# Substitutions in a nanobody against a DUF86 domain-containing protein

The starting design was a nanobody (VHH) that sat with all three CDR loops against a largely helical face of its target, a DUF86 domain-containing protein from Bacteroidota.

Target sequence: MKPDIPTTKERLNHAISAIEKIQSFAKEYSLKKFIADEKTKSACLYQFAIISEATSHVDHDILEKYEYPWFKIRAFRNFILHEYHGIEMRIVWETIQDILPDLKTLLEKILVNEFRSNPL

Starting nanobody: QVQLVETGGGLVQPGGSLRLSCTASGFTVGFNGMNWVRQAPGKGLEWLSGISGYAGNTYYADSVKGRFTISRDNAKNTLYLQMNSLQPDDTAVYFCAKALPLKSVFYGTLSDLEYWGQGTQVTVSS

Here is the predicted structure of the unmutated complex.
């Protein structure tokens, strides 16, 4: 019996869920509080790796329909894995505040456009 | 080829209103961080406002918050700045600018702006 492989739809939902977790973890934080909270930083960094992993396995012919720098999102995993001591928390914070909402909006659009089952 | 063209500048009385437009070609306004910046005579560049890409979140400098509104029309690939309650010190050349890919408009960082329009003159005078 083959192990289950996540579908493209499941991978999109994994990325969206990871974004939502980051947004929940950092809710009501300031940059100063975020930098000082090692536990929250580590939880957010783990979720960034999930975003990169999930998006790297979404069907390429689906992603290329949408204007977005997908290669930069995939590169975020490599940055996190290789640069733990070099991670710039201000850059991570900016990504959480501005980049992740854009990505979430786009992923939700892809789900609706590519996997809509509503006959209307 | 990326191009940004601002229009809608002109002479306006103090307390008046004006809407600037910025029409883009070579990229999609609605997928990118877009910004308004001005340069008053003899002064440096001042970031005014930004709108993020897909999410469309808006940000404002304190100097214009409550008076200026950034918006866009993705069908026309056009960015707008509605300017209300204009005062003489709002006299400047106004530029629209596109942010570098995956650069936040959150902090209003001018060095993250890769493409600029030619600018449009706004003059507030009696």
């Amino acid at each position: 019996m083959k192990p289950d492989i996540p579908t493209t739809k499941e991978r999109l939902n994994h990325a969206i869920s990871a974004i939502e977790k980051i947004q929940s973890f950092a809710k009501e934080y300031s940059l100063k509080k975020f930098i000082a909270d090692e536990k929250t930083k580590s939880a957010c960094l783990y979720q960034f790796a999930i975003i990169s992993e999930a998006t790297s396995h979404v069907d390429h012919d689906i992603l290329e329909k949408y204007e977005y720098p997908w290669f930069k999102i995939r590169a975020f995993r490599n940055f996190i894995l290789h640069e733990y001591h070099g991670i710039e928390m201000r850059i991570v914070w900016e990504t959480i505040q501005d980049i992740l909402p854009d990505l979430k909006t786009l992923l939700e659009k892809i789900l609706v456009n590519e996997f809509r089952s509503n006959p209307l | 080829q990326v191009q940004l063209v601002e229009t809608g500048g002109g002479l306006v009385q103090p307390g008046g209103s004006l809407r600037l437009s910025c029409t883009a070609s070579g990229f999609t306004v609605g997928f990118n961080g877009m910004n308004w910046v001005r340069q008053a005579p003899g002064k440096g560049l001042e970031w005014l406002s930004g709108i993020s890409g897909y999410a469309g979140n808006t940000y404002y400098a304190d100097s214009v918050k409550g008076r200026f509104t950034i918006s866009r029309d993705n069908a026309k690939n056009t960015l707008y700045l509605q300017m209300n309650s204009l005062q003489p010190d709002d006299t400047a050349v106004y530029f629209c600018a596109k942010a570098l890919p995956l650069k936040s408009v959150f902090y209003g960082t001018l060095s993250d702006l890769e493409y600029w329009g030619q600018g449009t003159q706004v003059t507030v005078s009696s």

All structures and binding effects described here were predicted computationally, not measured. Residues are numbered sequentially along each chain, without an antibody numbering scheme.

In CDR1, T28 hydrogen-bonded to E67 in a target loop, and F31 lay against the same residue. In CDR2, the backbone of G53, Y54 and A55 hydrogen-bonded to target D102, while the Y54 ring rested among target Y68, D102, T105 and L106. CDR3 placed L102 against target Y68, P69, K72 and I99, F106 against target Q97, and Y107 against target E94. Binder Y59, S104 and the V105 backbone hydrogen-bonded to target D98.

## Trial 1: P to I at position 101

Isoleucine in place of this CDR3 proline was predicted to weaken binding. Binder P101 had only grazed target K72, and the variant could not be placed reliably, so contacts did not explain the loss. Proline's rigidity may have helped shape the loop.

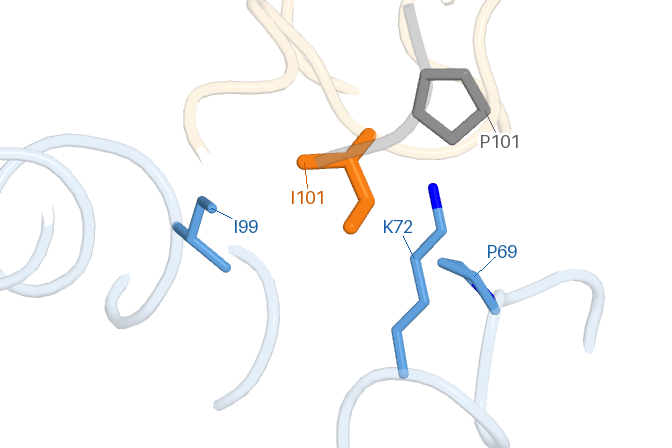
P to I at binder position 101 near target P69, K72 and I99, with the old side chain gray, the new one orange and target residues blue. Dashes in these pictures mark polar contacts in a single prediction; the discussion ignores those that don't recur across predictions.

## Trial 2: L to F at position 102 and V to P at position 105

With phenylalanine and proline in CDR3, predicted affinity fell sharply. Binder L102 had fitted against target Y68, P69, K72 and I99, and the V105 backbone had bonded to target D98. No dependable pose emerged. Proline restricts the backbone and lacks an amide hydrogen, but its effect could not be separated from that of the bulkier ring.

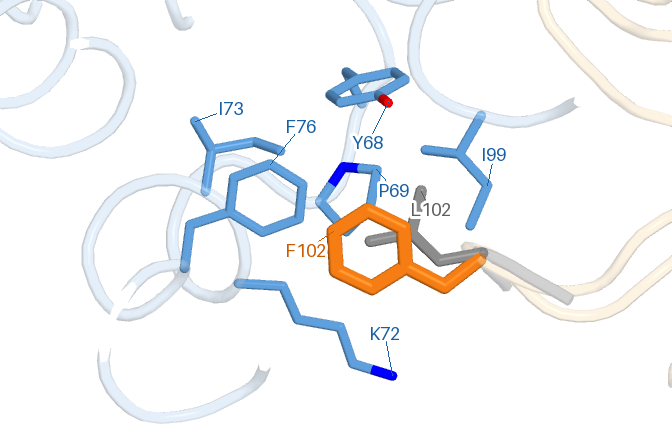
L to F at binder position 102, with target Y68, P69, K72, I73, F76 and I99.

## Trial 3: L to G at position 102 and V to P at position 105

Pairing glycine with the same proline made predicted binding much weaker than in the starting design. Glycine removed the side chain that had met target Y68 and its neighbors, and the pose was again uncertain. The shared proline was a possible cause, though it was never tested alone.

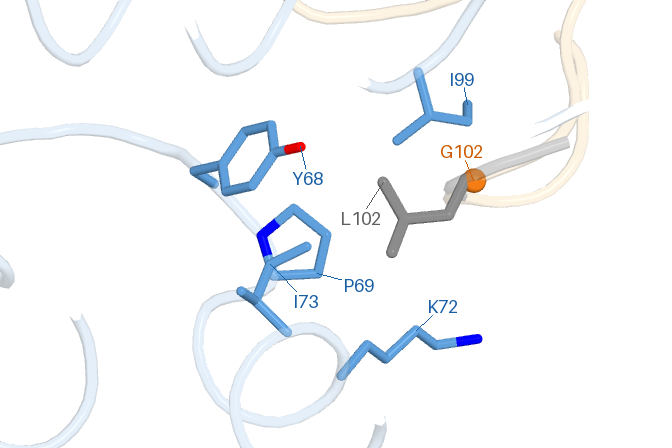
L to G at binder position 102, laid onto the earlier design's pose beside target Y68, P69, K72 and I99.

## Trial 4: P to L at position 101 and Y to N at position 107

Predicted binding was greatly reduced by leucine and asparagine at these CDR3 sites. The variant, which had no reliable pose, lacked both the proline near target K72 and the ring that had covered target E94. Altered loop shape and lost packing could each have contributed.

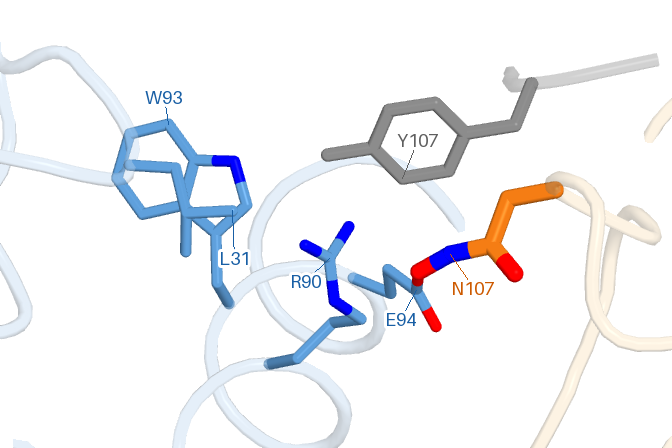
Y to N at binder position 107, with target L31, R90, W93 and E94.

## Trial 5: F to A at position 31

Alanine in place of this CDR1 phenylalanine was predicted to strengthen binding greatly, and the variant replaced the starting design as the current lead. Both side chains rested against target E67, so the contacts alone did not explain the gain. A methyl group may have been easier to accommodate beside the charged glutamate than a large hydrophobic ring.

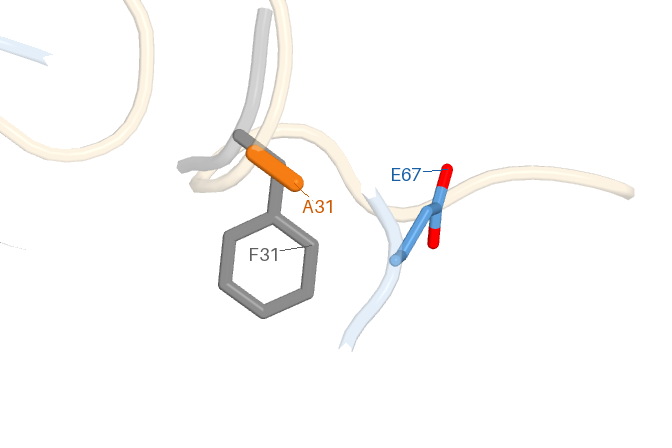
F to A at binder position 31, beside target E67.

## Trial 6: L to G at position 102 and F to R at position 106

Predicted affinity rose with glycine and arginine in CDR3, and both were carried forward. In the previous lead, L102 had pressed against target Y68, P69, K72 and I73, whereas G102 only brushed that patch. Binder F106 had scarcely reached target D98, but R106 lay against it and formed a salt bridge.

Elsewhere, binder Y54 gained packing with target E67, the binder's P101 backbone bonded to target K72, and binder Y59 lost its bond to target D98. The new charge pair plausibly outweighed the lost leucine packing.

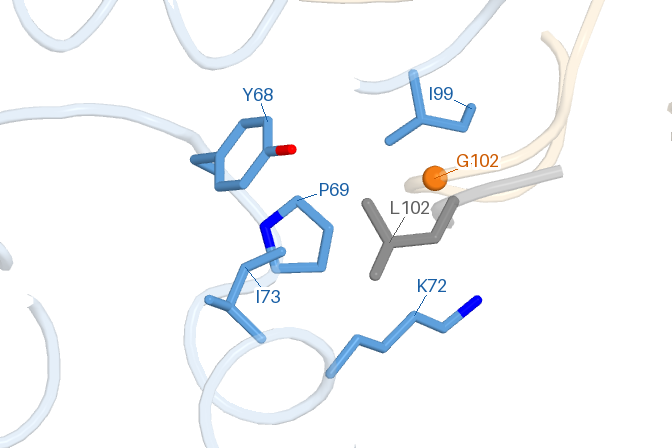
L to G at binder position 102, with target Y68, P69, K72, I73 and I99.

## Trial 7: G to F at position 102 and V to P at position 105

Phenylalanine and proline left predicted binding essentially unchanged, and neither was kept. Binder F102 filled out the contact with target Y68, P69, K72, I73 and I99, while position 105 had no lasting contact before or after. Binder Y107 gained a hydrogen bond to target D98, and binder P101 lost its bond to target K72. These gains and losses may have canceled.

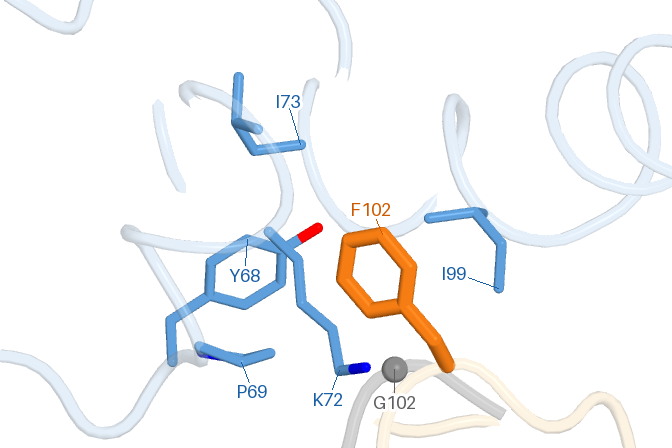
G to F at binder position 102, among target Y68, P69, K72, I73 and I99.

## Trial 8: G to W at position 102 and T to R at position 109

With tryptophan and arginine in CDR3, predicted binding was stronger, and this variant became the current lead. Where glycine had offered almost nothing, W102 packed against target Y68, K72, I73, F76, T95 and I99 and hydrogen-bonded to Y68. An indole suits such a patch because it combines a broad nonpolar face with a hydrogen-bond donor.

Binder R109 formed a salt bridge with target E94, where threonine had made no persistent contact. The bond from binder P101 to target K72 was lost. This trial alone could not apportion the gain.

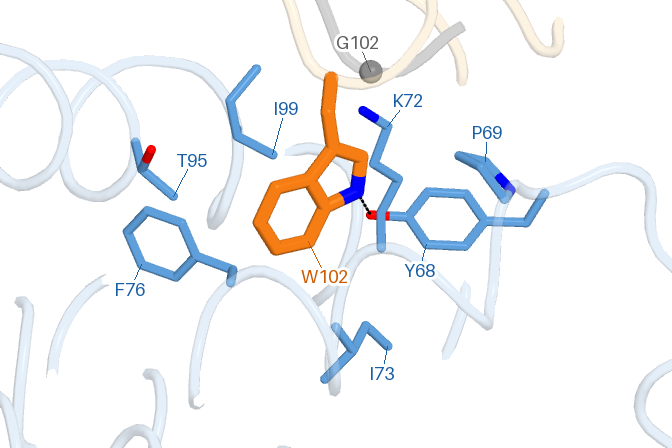
G to W at binder position 102, with target Y68, K72, I73, F76, T95 and I99.

## Trial 9: A to Y at position 55 and R to E at position 106

Tyrosine in CDR2 and glutamate in CDR3 made predicted affinity far lower. Binder A55 had sat against target P101 and D102, where tyrosine may have been too large. Glutamate reversed the charge that had paired with target D98, probably causing repulsion. Without a trustworthy pose, both explanations remained tentative.

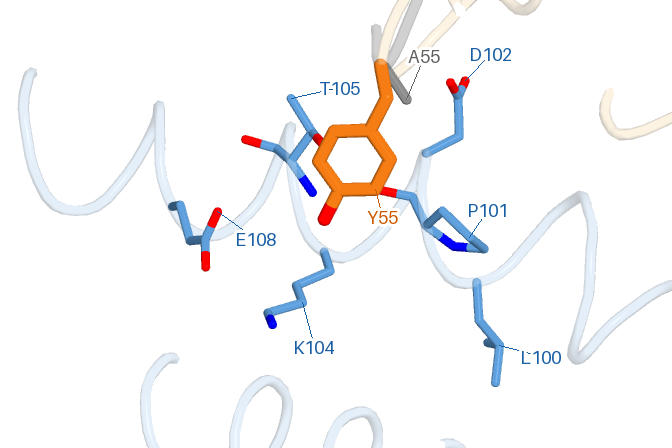
A to Y at binder position 55, laid onto the earlier design's pose near target P101, D102 and T105.

## Trial 10: R to Y at position 106 and R to M at position 109

Exchanging the arginines for tyrosine and methionine was predicted to weaken binding. Binder Y106 still lay against target D98, but without a salt bridge, and M109 lost hold of target E94. Binder Y59 regained its hydrogen bond to target D98, which apparently did not make up for the lost charge pairing.

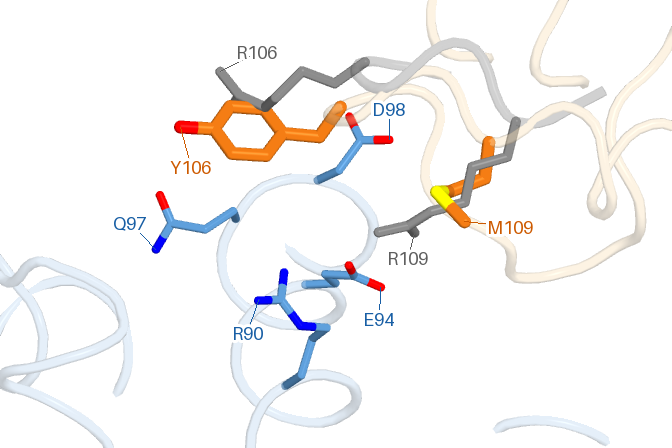
R to Y at binder position 106 and R to M at position 109, with target R90, E94, Q97 and D98.

## Trial 11: Y to W at position 54 and R to W at position 106

Predicted affinity fell steeply with tryptophan at both sites. Binder W54 kept the tyrosine's contacts and also reached target K109. Binder W106 lay against target Q97, giving up the salt bridge to target D98. That loss seemed the likelier cause, although a cost from the larger CDR2 ring could not be excluded.

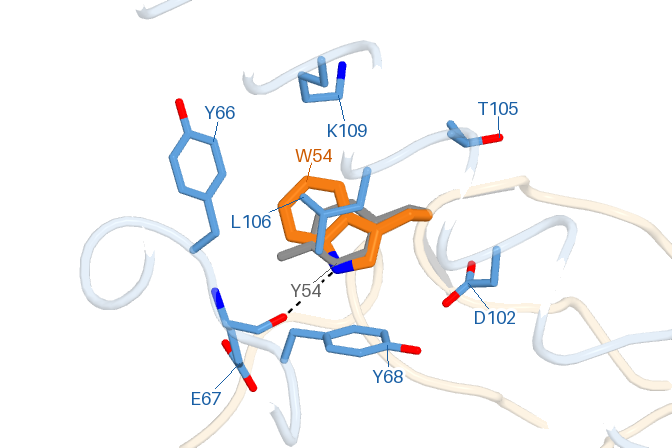
Y to W at binder position 54, with target E67, Y68, D102, T105, L106 and K109.

## Trial 12: Y to L at position 54 and K to W at position 103

Leucine in CDR2 with tryptophan in CDR3 greatly reduced predicted binding. Binder Y54 had linked the target's loop and helix, bonding to the E67 backbone while packing as far as L106, and leucine had neither its hydroxyl nor its flat ring. Binder K103 had only skimmed target I99, but added bulk could have disturbed CDR3. No reliable pose was available to distinguish these effects.

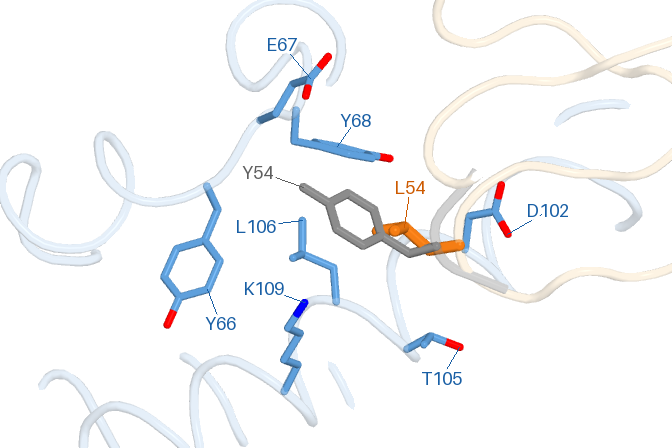
Y to L at binder position 54, with target E67, Y68, D102, T105 and L106.

## Trial 13: R to N at position 109

Predicted binding was about the same with asparagine, and the current lead kept its arginine. The salt bridge to target E94 disappeared with nothing in its place, so it apparently contributed little. By inference, W102 supplied most of the gain in trial 8, and replacing R106 probably caused most of the loss in trial 10.

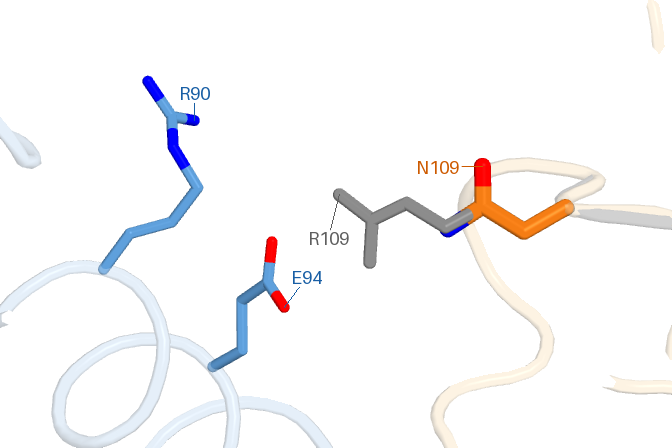
R to N at binder position 109, near target R90 and E94.

## Trial 14: S to R at position 104 and Y to F at position 107

Arginine and phenylalanine at these CDR3 sites lowered predicted affinity. Binder R104 replaced serine's hydrogen bond to target D98 with salt bridges to target E94 and D98, while F107 lost the tyrosine's packing against target E94. The new charge pairs may not have repaid that loss and the cost of confining a long, flexible side chain.

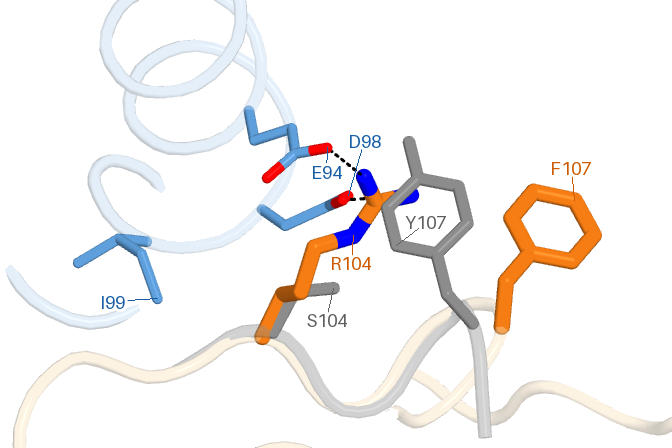
S to R at binder position 104 and Y to F at position 107, with target E94, D98 and I99.

## Trial 15: G to P at position 53 and R to L at position 106

Predicted binding was much weaker with proline in CDR2 and leucine in CDR3. Binder P53 lost glycine's backbone hydrogen bond to target D102, and L106 no longer engaged target D98. Binder T28 also lost its backbone bond to target E67, and W102 drew away from target I73 and T95, suggesting a disturbance across all three loops.

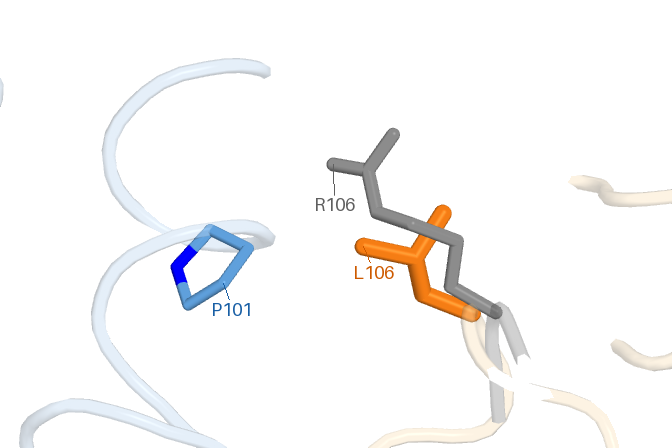
R to L at binder position 106 near target P101, with the old binder laid onto the new pose.

## Trial 16: P to W at position 101 and S to Y at position 104

Tryptophan and tyrosine in CDR3 were predicted to weaken binding severely. Binder W101 spread across target E67, Y68 and P69, where proline had met only P69. Binder Y104 stayed against target D98 but lacked serine's hydrogen bond. Meanwhile, W102 lost packing with target Y68 and T95, as though its bulkier neighbors had unseated it.

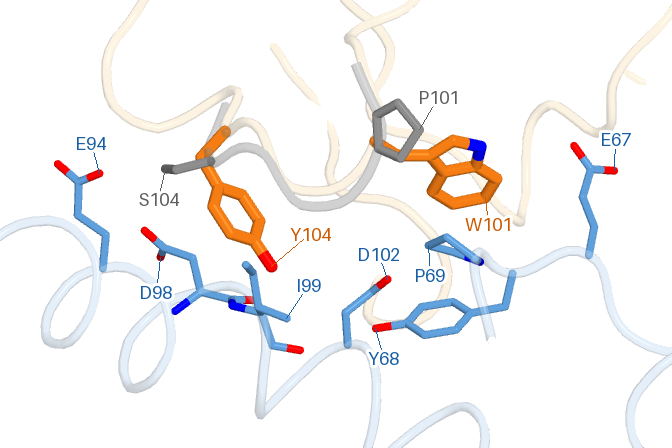
P to W at binder position 101 and S to Y at position 104, with target E67, Y68, P69 and D98.

## What the target wants from a binder

The best design was that of trial 8, with far higher predicted affinity than the start and a confidently modelled interface. It carried F to A at position 31, L to W at position 102, F to R at position 106 and T to R at position 109.

Final nanobody: QVQLVETGGGLVQPGGSLRLSCTASGFTVGANGMNWVRQAPGKGLEWLSGISGYAGNTYYADSVKGRFTISRDNAKNTLYLQMNSLQPDDTAVYFCAKALPWKSVRYGRLSDLEYWGQGTQVTVSS

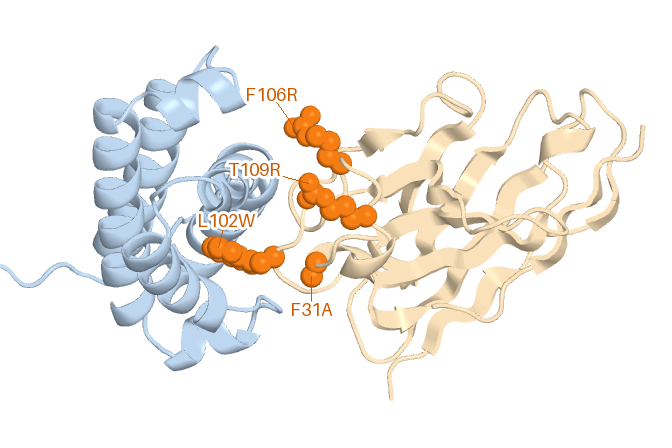
The whole final complex, with the target pale blue, the binder pale orange and side chains that differ from the start as orange spheres.

The predictions favored a small side chain at binder position 31 beside target E67, the only gain traced to a single substitution. Paired substitutions pointed to tryptophan at position 102 for the largely nonpolar patch around target Y68, I73, F76 and I99, and to arginine at position 106 for target D98. A positive charge at binder position 109 appeared optional.

They also favored keeping binder G53, Y54 and A55, an aromatic ring between small residues, with their backbone bonded to target D102. In CDR3, they supported retaining proline at 101, a small hydrogen-bonding serine at 104 and tyrosine at 107, although only the proline was tested alone.

Designs fared worse in the predictions when they removed or reversed the charge at binder position 106, put proline at 53, or added bulk at 55 or beside W102. Extra packing or salt bridges did not ensure higher predicted affinity when existing contacts were lost in exchange.